# Fitting an antibody to a single-stranded DNA-binding protein

How can one binding surface satisfy greasy side chains, charges of both signs and exposed backbone all at once? This site posed that problem, with nonpolar and charged residues side by side on its strands, a tryptophan on a helix, and a loop near the chain's end. Burying nonpolar surface generally pays, whereas burying a polar group is costly unless it finds a partner.

The target was a single-stranded DNA-binding protein from Ruegeria sp. HKCCD8929, and the binder was an antibody Fv. All structures here were modelled, and every stated effect on binding came from a computed interface score rather than an experiment.

Target sequence: MYTFAEVRIQGHVGKAPTVTGNVMKFNVAKSESWTDRDTGERRERTKWNTITVFDSNPGFNWIRDNLNKGDLVYIEAEVQNTSYEKNGETVYGVSIIADKVAIVPTGRNGN

Starting Fv: VH: QVQLVQSGAEVRKPGASVKVSCKASGDDFRFNPISWVRQAPGQGLEWMGSIVLVLDFIAYAQKFQGRVTITADESTSTAYMELSSLRSEDTAIYYCARLDLMRLDRASWGKGTLVTVSS VL: DIQMTQSPSTLSASIGDRVTITCRASEGIDYAVAWYQQKPGKAPKLLIYKASKLGSGAPSRFSGSGSGTDFTLTISSLQPDDFATYYCQQMDVSSATFGGGTKLEIK

Co-folded model of the target and the binder:
């Protein structure tokens, strides 16, 4: 039986990727805006997701060397719950493990 | 290896429409853009528009807005460009092109489709 | 749409020369520029992406520079295979505008 747990993420890269051992991580911002129905004010919210890339990914070296702060990216990834021990405590989290990372070309960063 | 195979040459009269196809192979059809670029005889390259299925995104050059329609059929891995209200100035070679969004260092081009508009 | 103004429109040079072609964007586009080479009867070939990065399969004698509005393509030592027309292009999925082109001819 075929199984999967996948997410797709589009957003802007925070700061340049960091590499620790065989693992690269970077954060992607999803920016949302709307007009408040009650006040008429423009509201904004940013949601962050951390992307993990393993060195077994064929794009690892290219992403490390070419992905920059502010780049617009489209990502297809697997999602899984995680846990690990730190200072005698179990820390729970979520891993978003990239399969494909695309840099979407744009001539003008942000508004 | 990405390959782009375009439909054959077309002849049209002014006022008609033409639809050019571009069949892609060798990559994930949904993932990378298909762009349409034309070149009139002795002239430069002119971007007409692009489609990226996975981004649910289509853009048109302002010059062609209202006359050009770009579509794609994922089941056949084929993109289409339709240009309406043809004029003699629309006589050109029409290319499809595809940029690799995972590397950005590679672009593939079709061989072009000659469209001739004459009375 | 952004305009890309390319100069010169025609350039004559000899084998071995250092050649520079320029491109100006009507608005700031950071480093979002590609350079293409086109020979008669052929589709264009990508040479440079993101203003300064060498495209896959492009000879190392090609280099690019610039950011913001002003960009250059340089051929360090012109070879016979380099006589062609060159185009800059904005690297933007929503507005992939080309420059007017530079025809590089043998002197």
């Amino acid at each position: 039986m075929y199984t999967f747990a996948e997410v797709r993420i589009q957003g802007h890269v925070g700061k340049a990727p960091t590499v620790t051992g065989n693992v690269m991580k970077f954060n992607v911002a999803k920016s949302e805006s709307w007009t408040d129905r009650d006040t008429g004010e423009r509201r904004e919210r940013t949601k962050w997701n951390t992307i993990t890339v393993f060195d077994s990914n064929p794009g690892f070296n290219w992403i490390r060397d070419n992905l920059n702060k502010g780049d617009l990216v489209y990502i297809e990834a697997e999602v899984q719950n995680t846990s690990y021990e730190k200072n005698g405590e179990t820390v729970y989290g979520v891993s978003i493990i990239a399969d494909k990372v695309a840099i979407v070309p744009t001539g003008r960063n942000g508004n | 290896q990405v390959q782009l195979v375009q439909s054959g040459a077309e002849v049209r009269k002014p006022g008609a429409s033409v639809k050019v196809s571009c069949k892609a192979s060798g990559d994930d059809f949904r993932f990378n853009p298909i762009s349409w670029v034309r070149q009139a005889p002795g002239q430069g390259l002119e971007w007409m528009g692009s489609i990226v299925l996975v981004l649910d995104f289509i853009a048109y050059a302002q010059k062609f807005q209202g006359r050009v329609t770009i579509t794609a059929d994922e089941s056949t891995s084929t993109a289409y460009m339709e240009l309406s209200s043809l004029r003699s100035e629309d006589t050109a070679i029409y290319y499809c092109a595809r940029l690799d969004l995972m590397r950005l260092d590679r672009a593939s081009w079709g061989k072009g489709t000659l469209v001739t508009v004459s009375s | 749409d952004i305009q890309m103004t390319q100069s010169p429109s025609t350039l004559s040079a000899s084998i071995g020369d250092r050649v520079t072609i320029t491109c100006r964007a009507s608005e700031g586009i950071d480093y979002a520029v590609a350079w293409y080479q086109q020979k008669p009867g052929k589709a264009p070939k990508l040479l440079i992406y993101k203003a300064s990065k060498l495209g896959s399969g492009a000879p190392s004698r090609f280099s690019g520079s610039g950011s913001g509005t002003d960009f250059t393509l340089t051929i360090s030592s012109l070879q016979p295979d380099d006589f062609a027309t060159y185009y800059c292009q904005q690297m933007d999925v929503s507005s992939a505008t080309f420059g007017g082109g530079t025809k590089l001819e043998i002197k």

Numbering runs sequentially along each chain, and residues marked heavy or light belong to the antibody. Initially, the heavy-chain loops covered target Y74, A102, I103 and W62, with salt bridges to target E76 and K100. The light chain met target N66 and the stretch from V104 to R108. Each step mutated the best design so far, called the reference, and was compared with it.

## 1. Heavy L104->M

Heavy L104->M, in CDR-H3, ranked worse than the starting design. Methionine lay against the same target residues as leucine, W62, I103 and P105, and light A32 and M91 even gained contact with target G107. The contacts did not explain the loss, though branched, less flexible leucine may have fitted this nonpolar patch better. Leucine stayed.

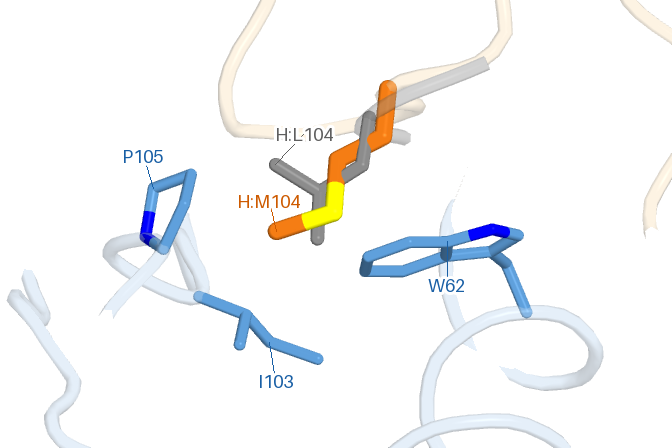
Heavy L104->M beside target W62, I103 and P105, with the old side chain gray, the new one orange and target residues blue. Here and below, any dashes link polar atoms that lie close in one sampled model; the text follows the consensus of the predictions, so the two can differ.

## 2. Heavy F31->L

Heavy F31->L, in CDR-H1, was predicted to boost binding and became the reference. Phenylalanine had touched target Y74, K100 and A102; leucine kept Y74 and A102. Heavy M102 also reached target A102, light Y49 replaced light K50 in hydrogen bonding to target N66, and heavy D28 came near the like-charged target E76. A smaller hydrophobic side chain perhaps let the neighboring loops settle more comfortably.

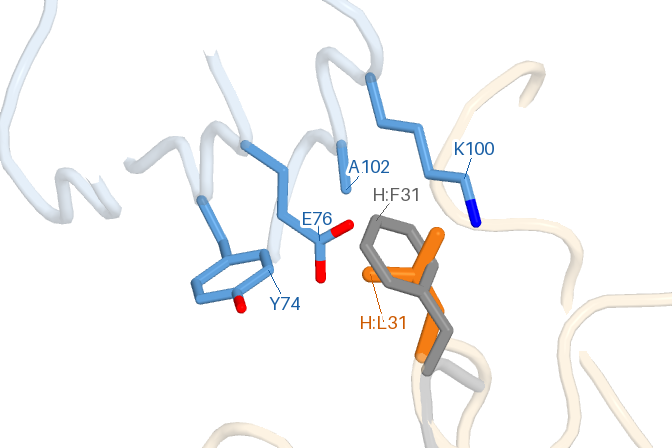
Heavy F31->L with target Y74, E76, K100 and A102.

## 3. Light D30->G

Light D30->G, in CDR-L1, was predicted to be neutral, so the reference stood. Aspartate had only grazed target G107, G110 and N111, and glycine merely brushed G107 and N109. The side chain apparently contributed little at this edge.

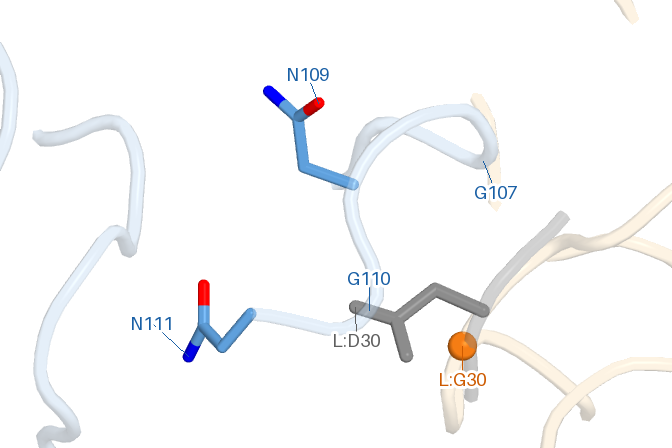
Light D30->G near target G107, N109, G110 and N111.

## 4. Light D30->E

Light D30->E also ranked level with the reference and was not kept. The longer acid turned a glancing contact into a hydrogen bond with target N109, while the bonds from heavy R103 to target W62 and from light Y49 to target N66 disappeared. These changes may have cancelled, or may each have been worth little.

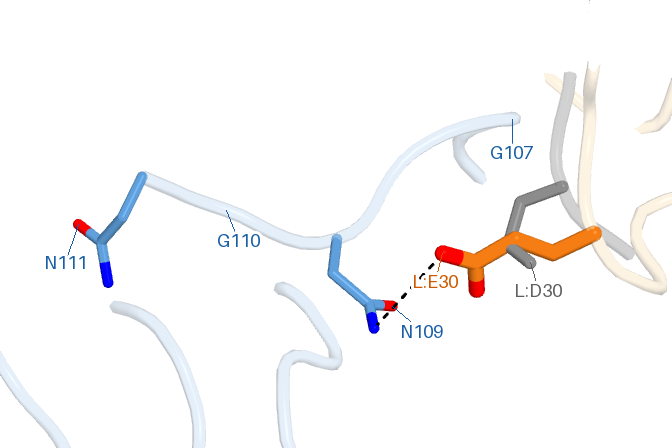
Light D30->E alongside target G107, N109, G110 and N111.

## 5. Heavy L55->N

The score was about the same with heavy L55->N, in CDR-H2, and leucine was retained. Asparagine gave up packing against target Y74 and V104 but hydrogen-bonded to target Q10. Heavy V54 gained a backbone hydrogen bond to target R8, and heavy R103 lost its bond to target W62. Polar contacts seemed able to substitute for nonpolar ones here.

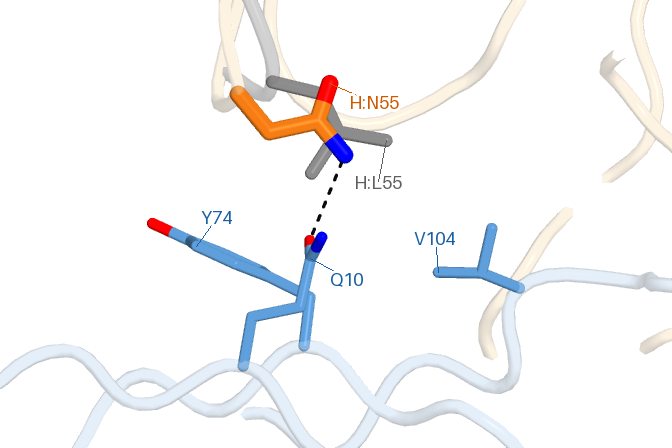
Heavy L55->N among target Q10, Y74 and V104.

## 6. Heavy D105->P and light I29->V

Together, heavy D105->P and light I29->V ranked far worse and were discarded. The original residues, in CDR-H3 and CDR-L1, had scarcely touched target W62 and G107, respectively. The variant could not be placed on the target with confidence, so its contacts were unknown. Proline restricts the backbone and might have distorted CDR-H3, but neither mutation was tested alone.

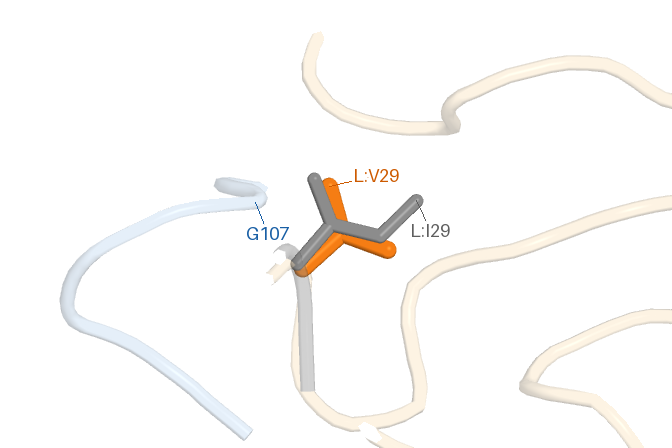
Light I29->V near target G107, with the variant laid onto the earlier design's pose.

## 7. Heavy R103->L

Heavy R103->L, in CDR-H3, was predicted to diminish binding and was dropped. Leucine still rested on target W62 but lacked the backbone hydrogen bond to it. Heavy R30 gained a salt bridge to target E76, and light Y49 reached target W62. Since steps 4 and 5 lost that hydrogen bond without penalty, arginine's long, charged side chain may simply have suited the tryptophan better.

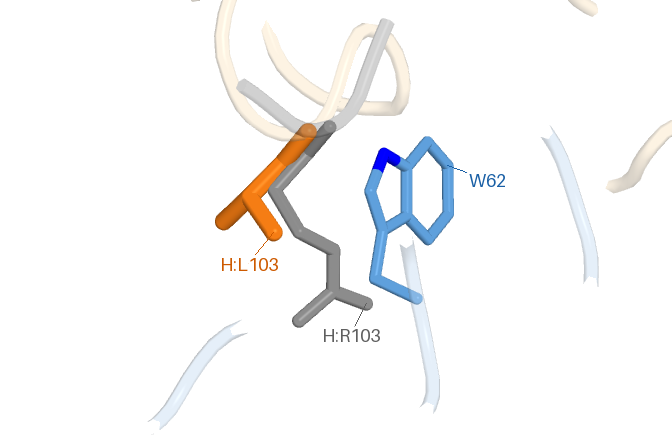
Heavy R103->L against target W62.

## 8. Light Y49->S and light D92->L

The pair light Y49->S and light D92->L was far inferior by the score and was rejected. At framework position 49, short serine lost tyrosine's hydrogen bond to target N66. In CDR-L3, leucine kept aspartate's contact with target T106 but lost both the packing on G107 and the bond to its backbone, which a hydrocarbon side chain cannot form. Either mutation could have been costly.

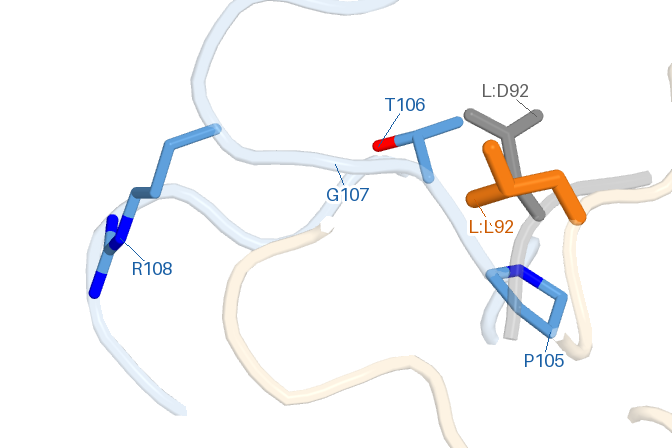
Light D92->L beside target P105, T106, G107 and R108.

## 9. Light S95->E

Light S95->E, in CDR-L3, proved superior by the score and was carried forward as the reference. Neither serine nor glutamate touched the target consistently, so direct contacts offered no explanation. Longer-range attraction to target R108, or a change in loop shape, was possible.

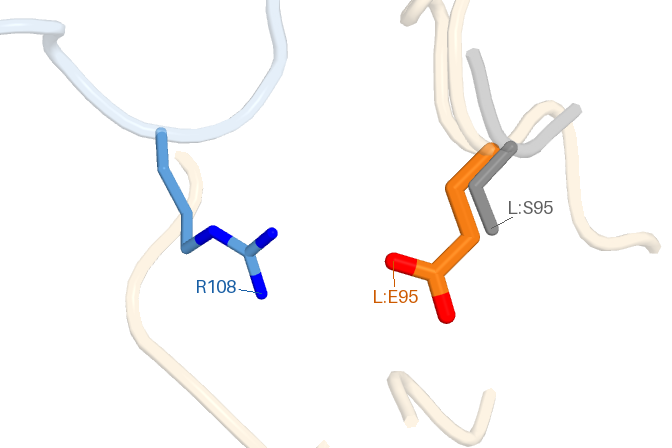
Light S95->E shown with target R108.

## 10. Light D30->G and light M91->L

Combining light D30->G with light M91->L left predicted binding essentially unchanged, and neither was adopted at this step. Light position 30 had no stable contact before or after. In CDR-L3, leucine preserved methionine's packing on target P105, but the main-chain hydrogen bond to target T106 vanished. New contacts from light E27, I29 and Q90 to target R108 may have compensated.

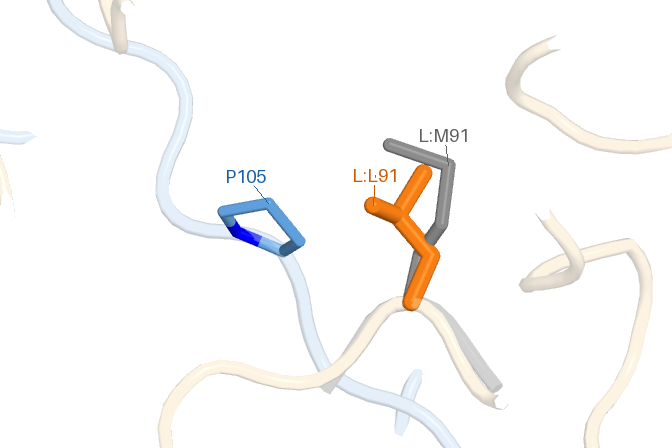
Light M91->L next to target P105.

## 11. Heavy D28->Q and light D92->L

Heavy D28->Q with light D92->L was predicted to be deleterious, leaving the reference in place. In CDR-H1, glutamine relieved the like-charge approach to target E76 but reduced the salt bridge with target K100 to packing. Light L92 touched target T106 and G107, again without the hydrogen bond.

Elsewhere, heavy L55 left target Y74 and V104, heavy L99 replaced heavy L101 on target P105, and heavy D105 engaged target W62. Both variants carrying light L92 had ranked worse, which suggested a role for aspartate without isolating it.

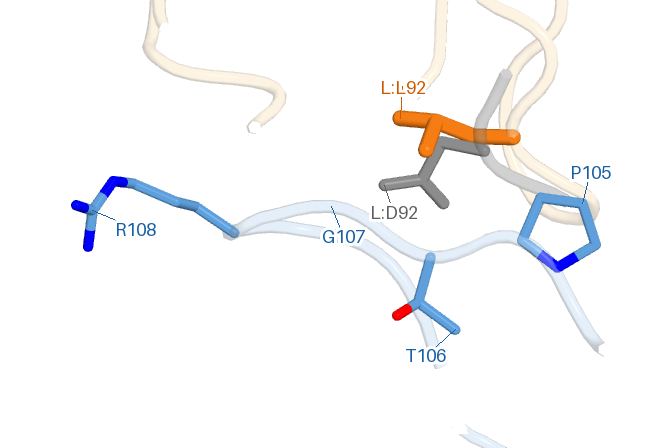
Light D92->L with target P105, T106, G107 and R108.

## 12. Light M91->E and light E95->G

Light M91->E plus light E95->G ranked worse and was set aside. Light E91 kept the main-chain bond to target T106 but stopped packing on P105, while light K53 gained a hydrogen bond to target N66. Light position 95 still had no lasting contact. A carboxylate is a poor partner for a proline ring, but removing the glutamate from step 9 could equally have caused the decline.

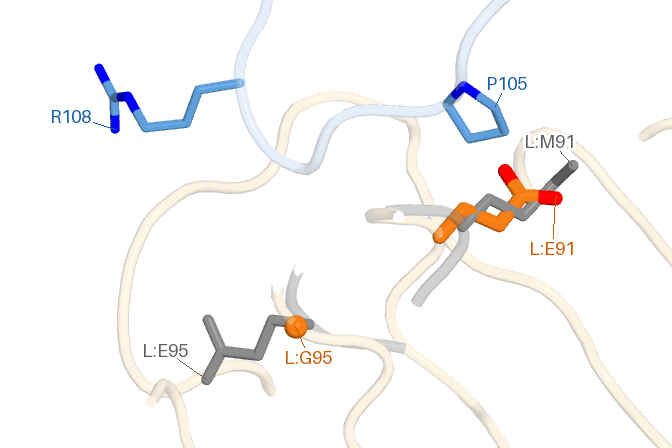
Light M91->E and light E95->G with target P105 and R108.

## 13. Light V93->D

Light V93->D, in CDR-L3, was predicted to diminish binding greatly, so valine remained. Valine had packed against target V104 and paired its backbone with that of P105; aspartate hardly touched P105. The bond between light M91 and target T106 also went, while heavy R30 gained a salt bridge to target E76 and heavy L99 reached target P105. A charge at this nonpolar spot probably loosened the backbone pairing.

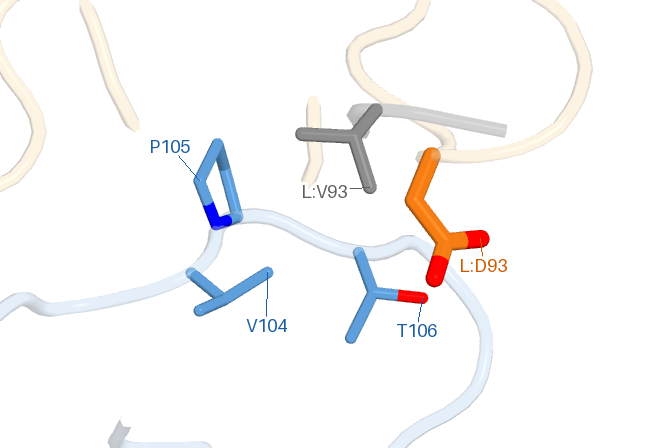
Light V93->D by target V104, P105 and T106.

## 14. Light Y31->K

Light Y31->K, in CDR-L1, ranked about the same and was not retained. Neither side chain held a target contact, which probably explained the tolerance. Elsewhere, light V93 packed on target P105, and heavy R30 formed a salt bridge with target E76 while approaching the like-charged K100.

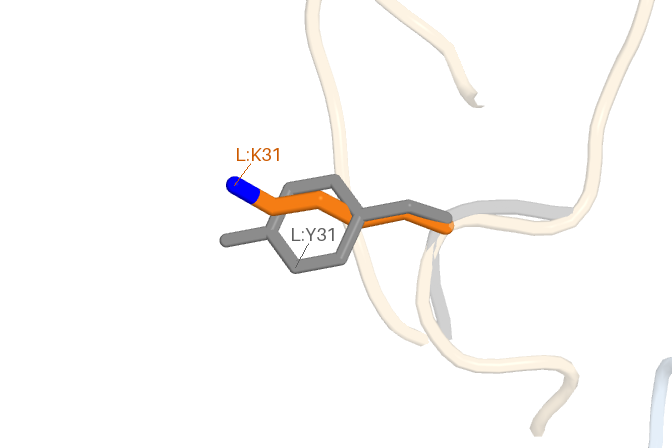
Light Y31->K, with no target residue close enough to be drawn.

## 15. Heavy P33->L and light M91->L

Heavy P33->L with light M91->L was predicted to be beneficial and became the reference. Heavy position 33, in CDR-H1, had no stable target contact either way. Light L91 again kept the packing on target P105 without the bond to T106.

Around CDR-H1, heavy R30 paired with target E76 while nearing K100, heavy D28 no longer crowded target E76, and heavy L31 exchanged target A102 for K100. Replacing proline may have let this loop adjust, although the gain could be credited only to the pair.

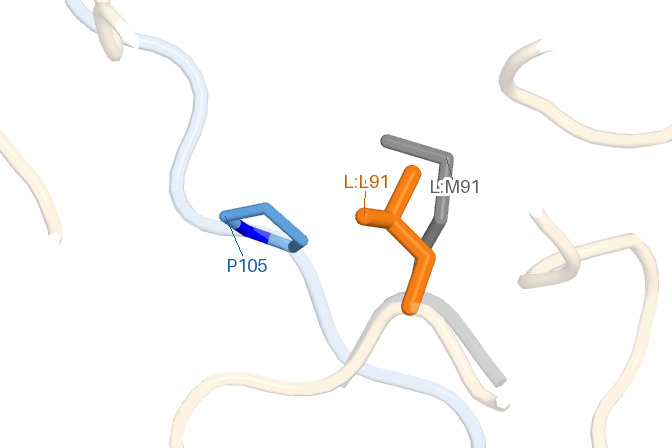
Light M91->L against target P105.

## What this target wanted

The design from step 15 was the best overall and ranked far better than the start, with a confidently predicted interface. It carried heavy F31->L, heavy P33->L, light M91->L and light S95->E.

Final Fv: VH: QVQLVQSGAEVRKPGASVKVSCKASGDDFRLNLISWVRQAPGQGLEWMGSIVLVLDFIAYAQKFQGRVTITADESTSTAYMELSSLRSEDTAIYYCARLDLMRLDRASWGKGTLVTVSS VL: DIQMTQSPSTLSASIGDRVTITCRASEGIDYAVAWYQQKPGKAPKLLIYKASKLGSGAPSRFSGSGSGTDFTLTISSLQPDDFATYYCQQLDVSEATFGGGTKLEIK

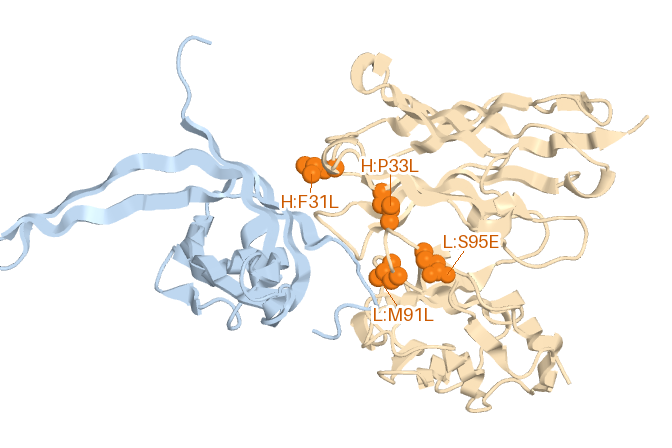
The whole final complex, with the target pale blue, the binder pale orange and side chains that differ from the start as orange spheres.

The predictions favored aliphatic side chains over the target's nonpolar surface: leucine at heavy 31 against target Y74, leucine at heavy 104 against target W62 and I103, and especially valine at light 93 against target V104 and P105. Leucine or methionine at light 91 covered target P105. Main-chain bonds from heavy L101 to target I103 and from light V93 to target P105 ran through this center.

Around it, the best model used polar partners: heavy D28 for target K100, heavy R30 for target E76, light E27 for target R108, light Y49 for target N66, light K50 for target D71, and light D92 for the target G107 backbone. Arginine was preferred at heavy 103, beside target W62, and glutamate at light 95 despite making no stable contact. Light 30, light 31 and heavy 55 tolerated the replacements tried.

The predictions argued most clearly against aspartate at light 93, and also against methionine at heavy 104 and leucine at heavy 103. On evidence from paired mutations only, they discouraged leucine at light 92, glutamate at light 91, proline at heavy 105, and giving up heavy D28 or light Y49.